The target is a sporulation protein from Candidatus Avoscillospira.

Target sequence: MNKARELLAEVAEKMELPADLAAGLPTMELCGFREFSMEPHGGLVEYDRARVSIESTLGRVTVLGEDLIIRRMNRQRITVAGQLRAVELAGDGHG

Starting nanobody, numbered sequentially along the chain: DVQLVESGGGLVQPGGSLRLSCAASESISDILVMAWYRQGPGEQRELVAVILSDGFTSYADSVKGRFTISRDNAKNMVYLLMSNLRPEDTAVYYCNRDARPPWGQGTQVTVSS

Predicted structure:
Amino acid sequence: MNKARELLAEVAEKMELPADLAAGLPTMELCGFREFSMEPHGGLVEYDRARVSIESTLGRVTVLGEDLIIRRMNRQRITVAGQLRAVELAGDGHG
Amino acid sequence: DVQLVESGGGLVQPGGSLRLSCAASESISDILVMAWYRQGPGEQRELVAVILSDGFTSYADSVKGRFTISRDNAKNMVYLLMSNLRPEDTAVYYCNRDARPPWGQGTQVTVSS
Repeated sequence: MNKARELLAEVAEKMELPADLAAGLPTMELCGFREFSMEPHGGLVEYDRARVSIESTLGRVTVLGEDLIIRRMNRQRITVAGQLRAVELAGDGHG
Repeated sequence: DVQLVESGGGLVQPGGSLRLSCAASESISDILVMAWYRQGPGEQRELVAVILSDGFTSYADSVKGRFTISRDNAKNMVYLLMSNLRPEDTAVYYCNRDARPPWGQGTQVTVSS
């Protein structure tokens, strides 16, 4: 655990930010070109066979591909399977 | 294949409520993701609400707080309770599993004063 995460948690507490906003950053995993996983997640925003968009504390994450399906999903983790082409990270416009 | 039939649409005034129903031809107990989508005039189909087999729900921002998705696995039914309807909610609403074709005929919801 690095000092940046500790500082972020401390700032969120002192600024009275919601606990969910100060939650840990999402971890994302790719298994070849076949699976994308993310934990935690903020829920689905788009879901079709070419495009799956998932909210996160960093903004919207969009998986692009073919024959996409959600293989596993619970409150903490989501796994998208199919022929993955791209993952777009729609964070702040600065980076 | 599971067949899904949507019903319950209609004409309603702004601020009104409707409950959509989705009847499945087979058990939905093992279907991980059931969802409602909608397609407005000249628009692409968009996700509205999702319910997982364990009861977790997720909503599009445009309907959060106004719509409630639920499922009754014993009756093989999925519902969408729509409250405080607005003209921009006018669309054909579709029930679907895992975003798979074929899509049903949908049920028309028209919100007009």

Every structure and binding effect described here comes from computational prediction, and none has been measured.

Our model suggests that S58K greatly hinders recognition of the target. In the starting design, Ser58 of the binder's CDR2 makes a hydrogen bond to the backbone of target Leu44, which lies in a loop. With lysine there, the model cannot place the binder reliably. Serine holds its hydroxyl close to the main chain, so a long, charged replacement probably loses the bond and needs more room than the site offers. The starting design remains the current lead.

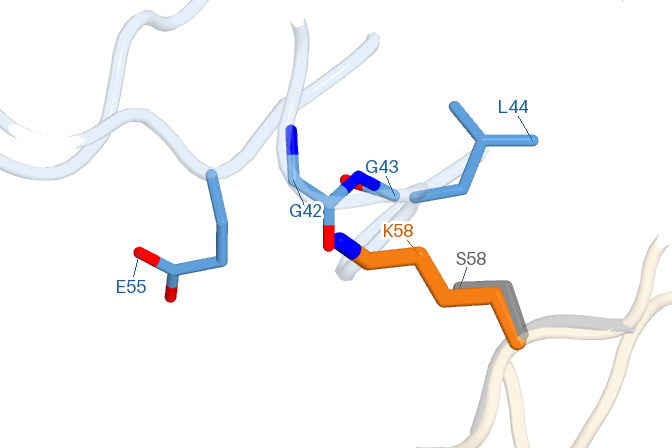
S58K overlaid on the earlier pose near target Gly42, Gly43, Leu44 and Glu55, with the old side chain in gray, the new one in orange and target residues in blue. Here and below, any dashes link polar atoms that lie close in one sampled model; the discussion ignores those that don't recur across predictions.

Model output for F56N: impaired binding to the target. Binder Phe56, also in CDR2, rests against target His41, Met73 and Arg75, and the mutant has no dependable docked arrangement. An aromatic ring offers a broad face to a methionine or to the flat end of an arginine. The small, polar asparagine presumably cannot cover the same surface, and the substitution is dropped.

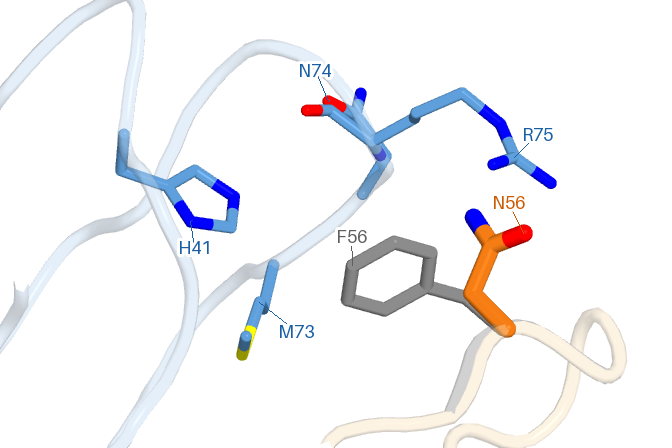
F56N overlaid on the earlier pose, with target His41, Met73, Asn74 and Arg75.

Note: D54N is expected to weaken the complex with the target severely. Binder Asp54 in CDR2 only grazes target Asn74, yet the mutant's position on the target becomes uncertain. So faint a contact does not explain the result. Asparagine keeps the size of aspartate but removes its charge, which might matter for the shape of the loop or for attraction to the arginines in this stretch of the target. Asp54 stays.

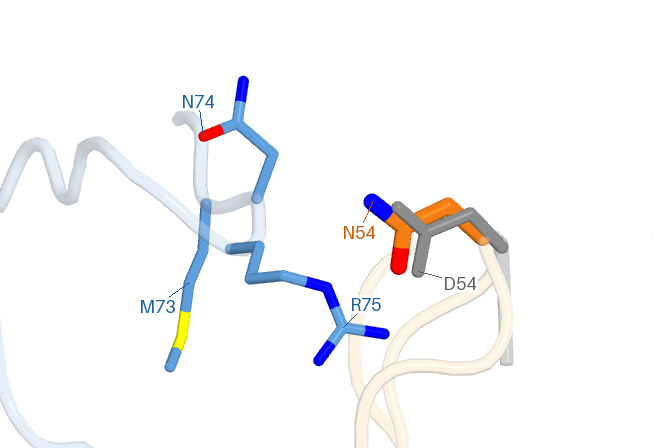
D54N overlaid on the earlier pose, with target Met73, Asn74 and Arg75.

Our model suggests that V50D strongly hinders recognition of the target. Binder Val50 in CDR2 makes a nonpolar contact with target Leu44, and with aspartate no convincing complex emerges. A carboxylate pressed against leucine gives up water without gaining a polar partner, which is the likely cost here. The current lead keeps its valine.

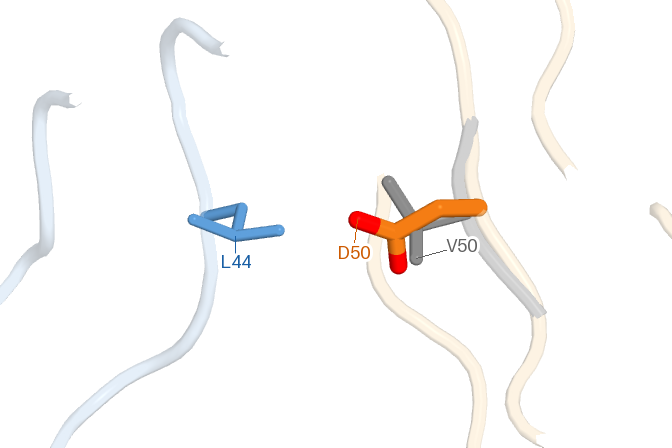
V50D overlaid on the earlier pose, with target Leu44.

Model output for L32E: essentially unaltered binding to the target. Binder Leu32 in CDR1 leans on target Arg72, so a glutamate might seem well placed for a salt bridge. None appears, and Glu32 merely brushes target Met73.

Other contacts shift too. Binder Leu52 gains target Asn74, and binder Ser58 settles against target Leu44. Meanwhile, binder Val33, Asp98 and Ala99 lose their contacts with target Tyr47, Ile69 and Asp48, respectively. The interface seems to rearrange without net benefit, and the mutant is not kept.

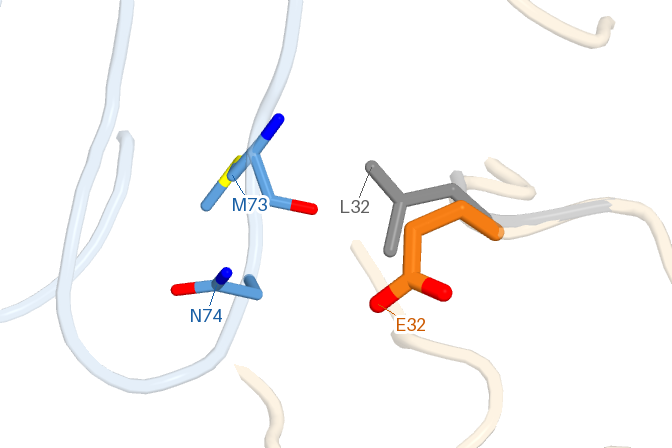
L32E with the old binder overlaid on the new pose, showing target Met73 and Asn74.

Note: R100E is expected to weaken the complex with the target. Binder Arg100 in CDR3 lies close to target Arg49, a pairing of like charges that glutamate could in principle turn into an attraction. Instead, the model loses confidence in how the two proteins meet. The starting contacts do not account for this, although target Asp67 is also in the area and might repel an acid. A charge reversal has to suit all its neighbors, and this one is set aside.

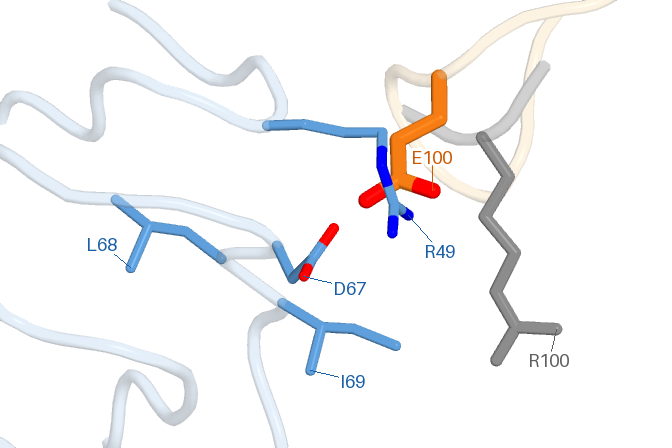
R100E overlaid on the earlier pose, with target Arg49, Asp67, Leu68 and Ile69.

Our model suggests that P101K has no appreciable effect on recognition of the target. Binder Pro101 in CDR3 makes only glancing contact with target Arg49, and the lysine finds no consistent partner. The position probably sits at the rim of the interface, where a flexible, charged side chain can remain in water. The current lead is unchanged.

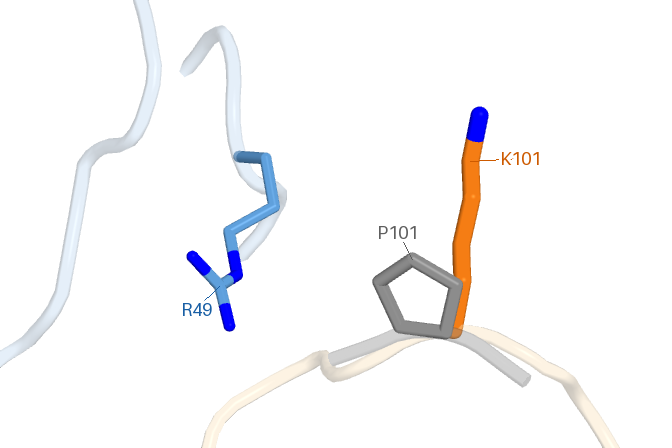
P101K, with target Arg49.

Model output for A99M: severely impaired binding to the target. Binder Ala99 in CDR3 sits against Tyr47 and Asp48 on a target strand, whereas the methionine mutant cannot be docked with any certainty. When a side chain as short as alanine already reaches the target, there may be little space beyond it. Methionine probably crowds the strand despite its flexibility, and it is rejected.

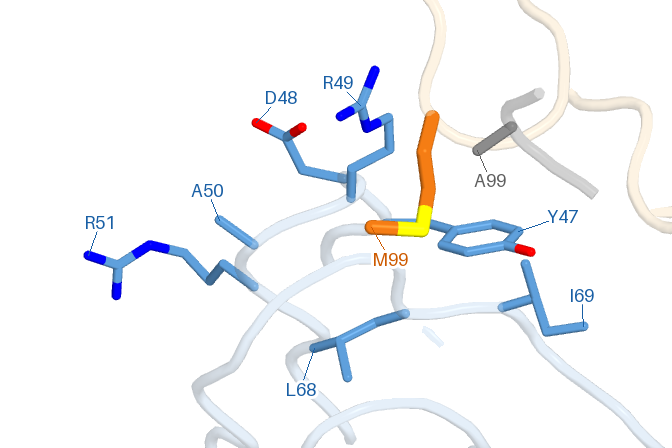
A99M, with target Tyr47, Asp48, Arg49, Ala50, Arg51, Leu68 and Ile69.

Note: A99G is expected to weaken the complex with the target. The predicted binding mode is again unreliable, though the penalty is smaller than with methionine. Glycine removes the methyl group beside target Tyr47 and Asp48 and may also loosen the CDR3 backbone. Together, the two mutants suggest a snug site that alanine fills without crowding, so Ala99 is retained.

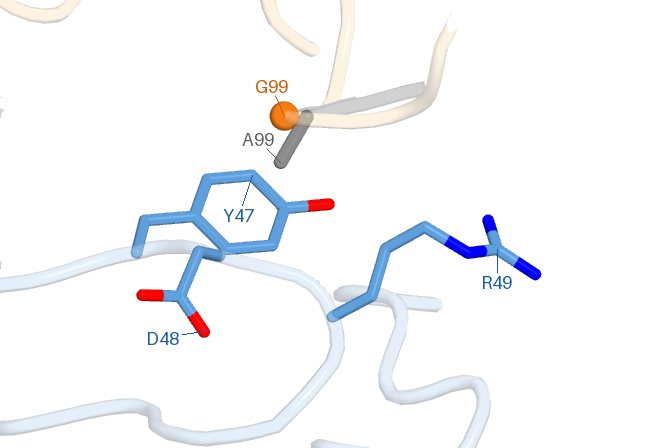
A99G overlaid on the earlier pose, with target Tyr47, Asp48 and Arg49.

Our model suggests that D98N leaves recognition of the target about the same. Binder Asp98 in CDR3 lies against target Ile69. Asparagine preserves that contact and adds a backbone hydrogen bond to target Tyr47, while binder Arg100 also comes to touch Ile69. A neutral amide should be a more comfortable neighbor for isoleucine than a charged group is, but the added contacts bring no clear predicted gain. The starting design is still the current lead.

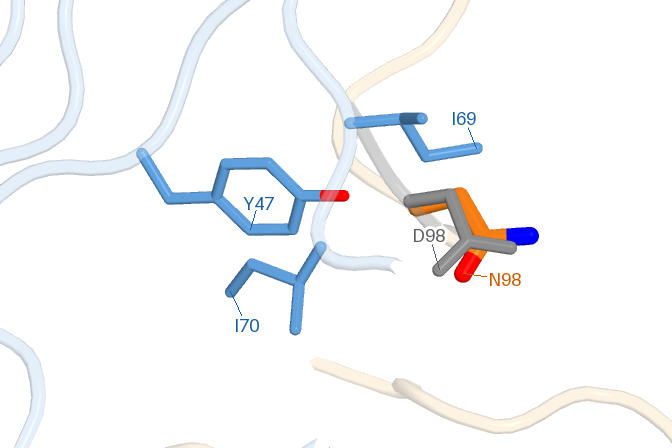
D98N, with target Tyr47, Ile69 and Ile70.

Model output for L52M: greatly improved binding to the target. Binder Leu52 in CDR2 touches only target Met73. Methionine keeps that contact and extends along the same target strand to Ile70 and Arg72, and binder Ser58 now meets Met73 as well.

Both leucine and methionine are nonpolar, so the likely difference is shape. Methionine is longer and unbranched, and it can bend to follow a surface formed by isoleucine, methionine and the hydrocarbon stem of an arginine. This mutant becomes the current lead.

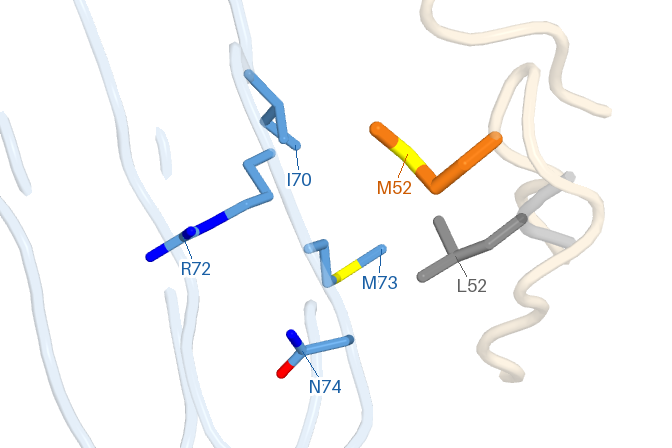
L52M, with target Ile70, Arg72, Met73 and Asn74.

Note: D98Q, added to the L52M lead, is expected to strengthen the complex with the target. Like the aspartate it replaces, binder Gln98 contacts target Ile69, and it adds a backbone hydrogen bond to target Tyr47. Binder Leu32 also gains a contact with Ile69.

Asparagine produced the same hydrogen bond without a clear benefit, so that bond alone is unlikely to be the explanation. Glutamine's extra methylene may let a neutral side chain fit better against the isoleucine. However, asparagine was tried before Met52 was present, so the two are not strictly comparable. The current lead now carries L52M and D98Q.

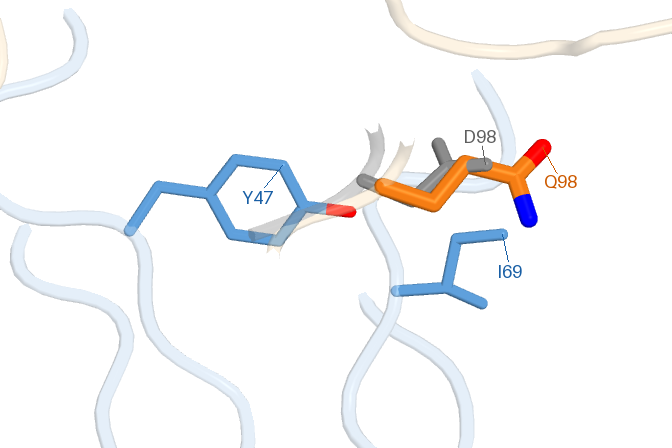
D98Q, with target Tyr47 and Ile69.

Our model suggests that F56M greatly hinders recognition of the target. In the current lead, binder Phe56 spans target Met73, Asn74 and Arg75, where a strand runs into a loop. Methionine holds on to Arg75 alone.

The changes spread across the interface, with binder Leu32 losing target Ile69, binder Met52 losing target Arg72, and binder Ser58 losing target Met73. A new hydrogen bond from binder Gln98 to the backbone of target Ile70 does not make up the difference. Nonpolar character seems insufficient here without the ring's broad, rigid shape, and Phe56 stays.

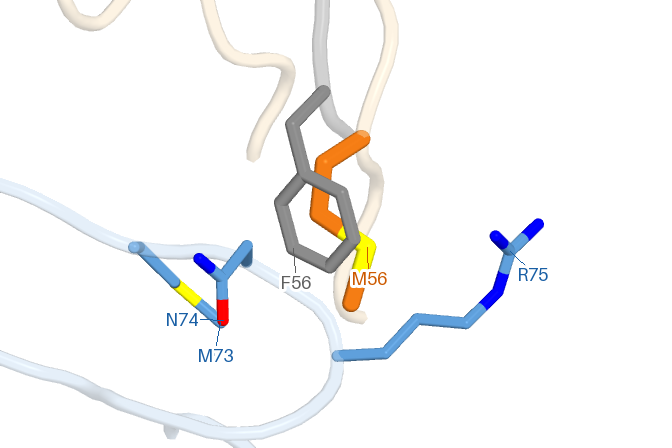
F56M, with target Met73, Asn74 and Arg75.

Model output for R100S: little or no change in binding to the target. In the current lead, binder Arg100 lies against target Arg49 and Asp67 and forms hydrogen bonds to the backbone of target Asp67 and Leu68. Serine gives up all of this except a light touch on Arg49.

One reading is that arginine's favorable contacts are roughly offset by repulsion from Arg49, so removing both changes little. Since glutamate fared worse in the starting design, relieving that repulsion is apparently not enough to improve the model. The current lead keeps Arg100.

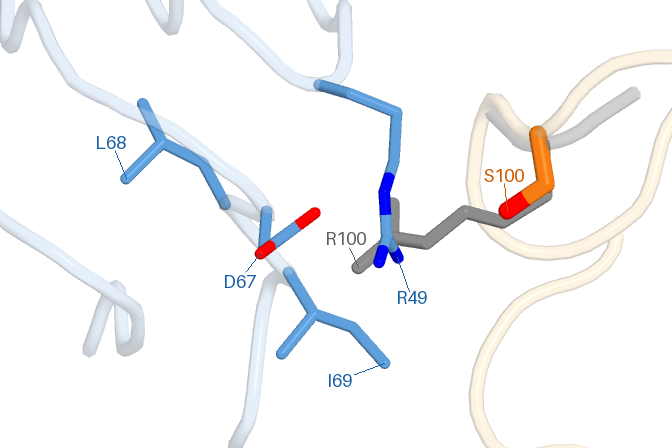
R100S, with target Arg49, Asp67, Leu68 and Ile69.

Note: F56G is expected to weaken the complex with the target sharply. Glycine leaves no side chain on the binder to cover target Met73, Asn74 and Arg75, and the model no longer settles on a trustworthy complex. Added flexibility in CDR2 may contribute, but loss of the ring is the explanation shared with the asparagine and methionine mutants. The substitution is discarded.

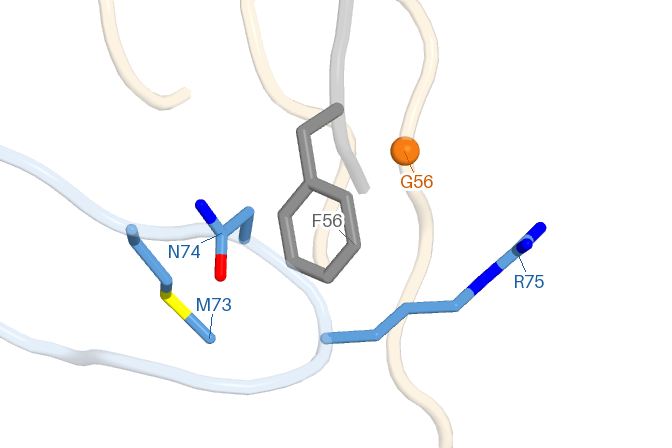
F56G, with target Met73, Asn74 and Arg75.

Our model suggests that A99L strongly hinders recognition of the target. Binder Ala99 still nestles against target Tyr47 and Asp48 in the current lead, and leucine leaves the docking in doubt. As with methionine, the probable cause is too much bulk where CDR3 comes close to the target strand. Ala99 remains in place.

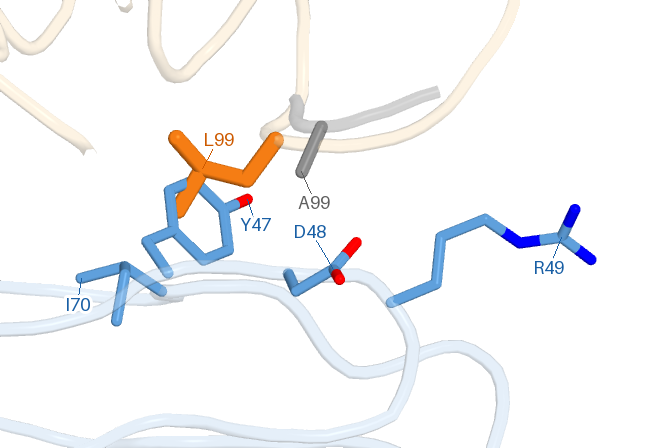
A99L overlaid on the earlier pose, with target Tyr47, Asp48, Arg49 and Ile70.

Model output for F56N, this time in the lead carrying L52M and D98Q: severely impaired binding to the target. Where phenylalanine covers target Met73, Asn74 and Arg75, asparagine reaches only Asn74. In CDR3, binder Gln98 trades its contact with target Ile69 for one with Tyr47, and binder Arg100 loses its hydrogen bond to the backbone of target Asp67. The gains made elsewhere do not appear to make the ring dispensable, and the current lead stands.

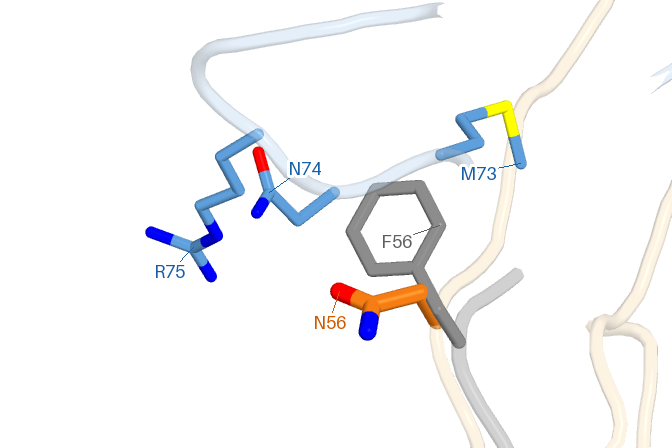
F56N, with target Met73, Asn74 and Arg75.

The best design overall carries L52M and D98Q. It is predicted to bind far better than the starting nanobody, and its interface is modelled with confidence.

Final sequence: DVQLVESGGGLVQPGGSLRLSCAASESISDILVMAWYRQGPGEQRELVAVIMSDGFTSYADSVKGRFTISRDNAKNMVYLLMSNLRPEDTAVYYCNRQARPPWGQGTQVTVSS

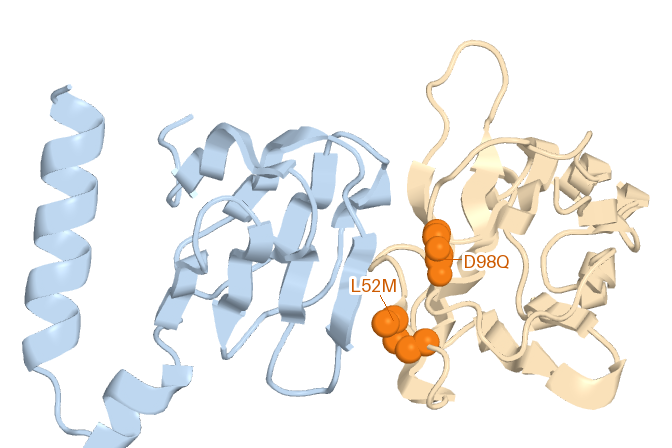
The whole final complex, with the target in pale blue, the binder in pale orange and the substituted side chains, Met52 and Gln98, as orange spheres.

The predictions favor a binder that covers two stretches of this target, Leu44 to Arg49 and Asp67 to Arg75, mostly through closely fitted nonpolar contacts. In CDR2, they favor a long, flexible methionine at position 52 against target Ile70, Arg72 and Met73, and phenylalanine at 56 across target Met73, Asn74 and Arg75. Nonpolar Val50 suits target Leu44, and small Ser58 and acidic Asp54 are both worth keeping, though the role of Asp54 is unclear.

In CDR3, the preferred residues are a neutral glutamine at 98 beside target Ile69 and an alanine at 99 against target Tyr47 and Asp48. Binder Val33, Tyr37 and Leu47 also engage target Tyr47, with Tyr37 hydrogen bonding to its backbone, but these positions were never varied. Binder positions 32, 100 and 101 look more permissive, accepting glutamate, serine and lysine, respectively, with no predicted gain.

The changes to avoid, according to the predictions, are removing the ring at binder position 56, enlarging or deleting the methyl group at 99, neutralizing Asp54, and placing aspartate at 50 or lysine at 58. Acids introduced near the target's arginines, at binder positions 32 and 100, bring no modelled advantage, and the one at 100 is unfavorable.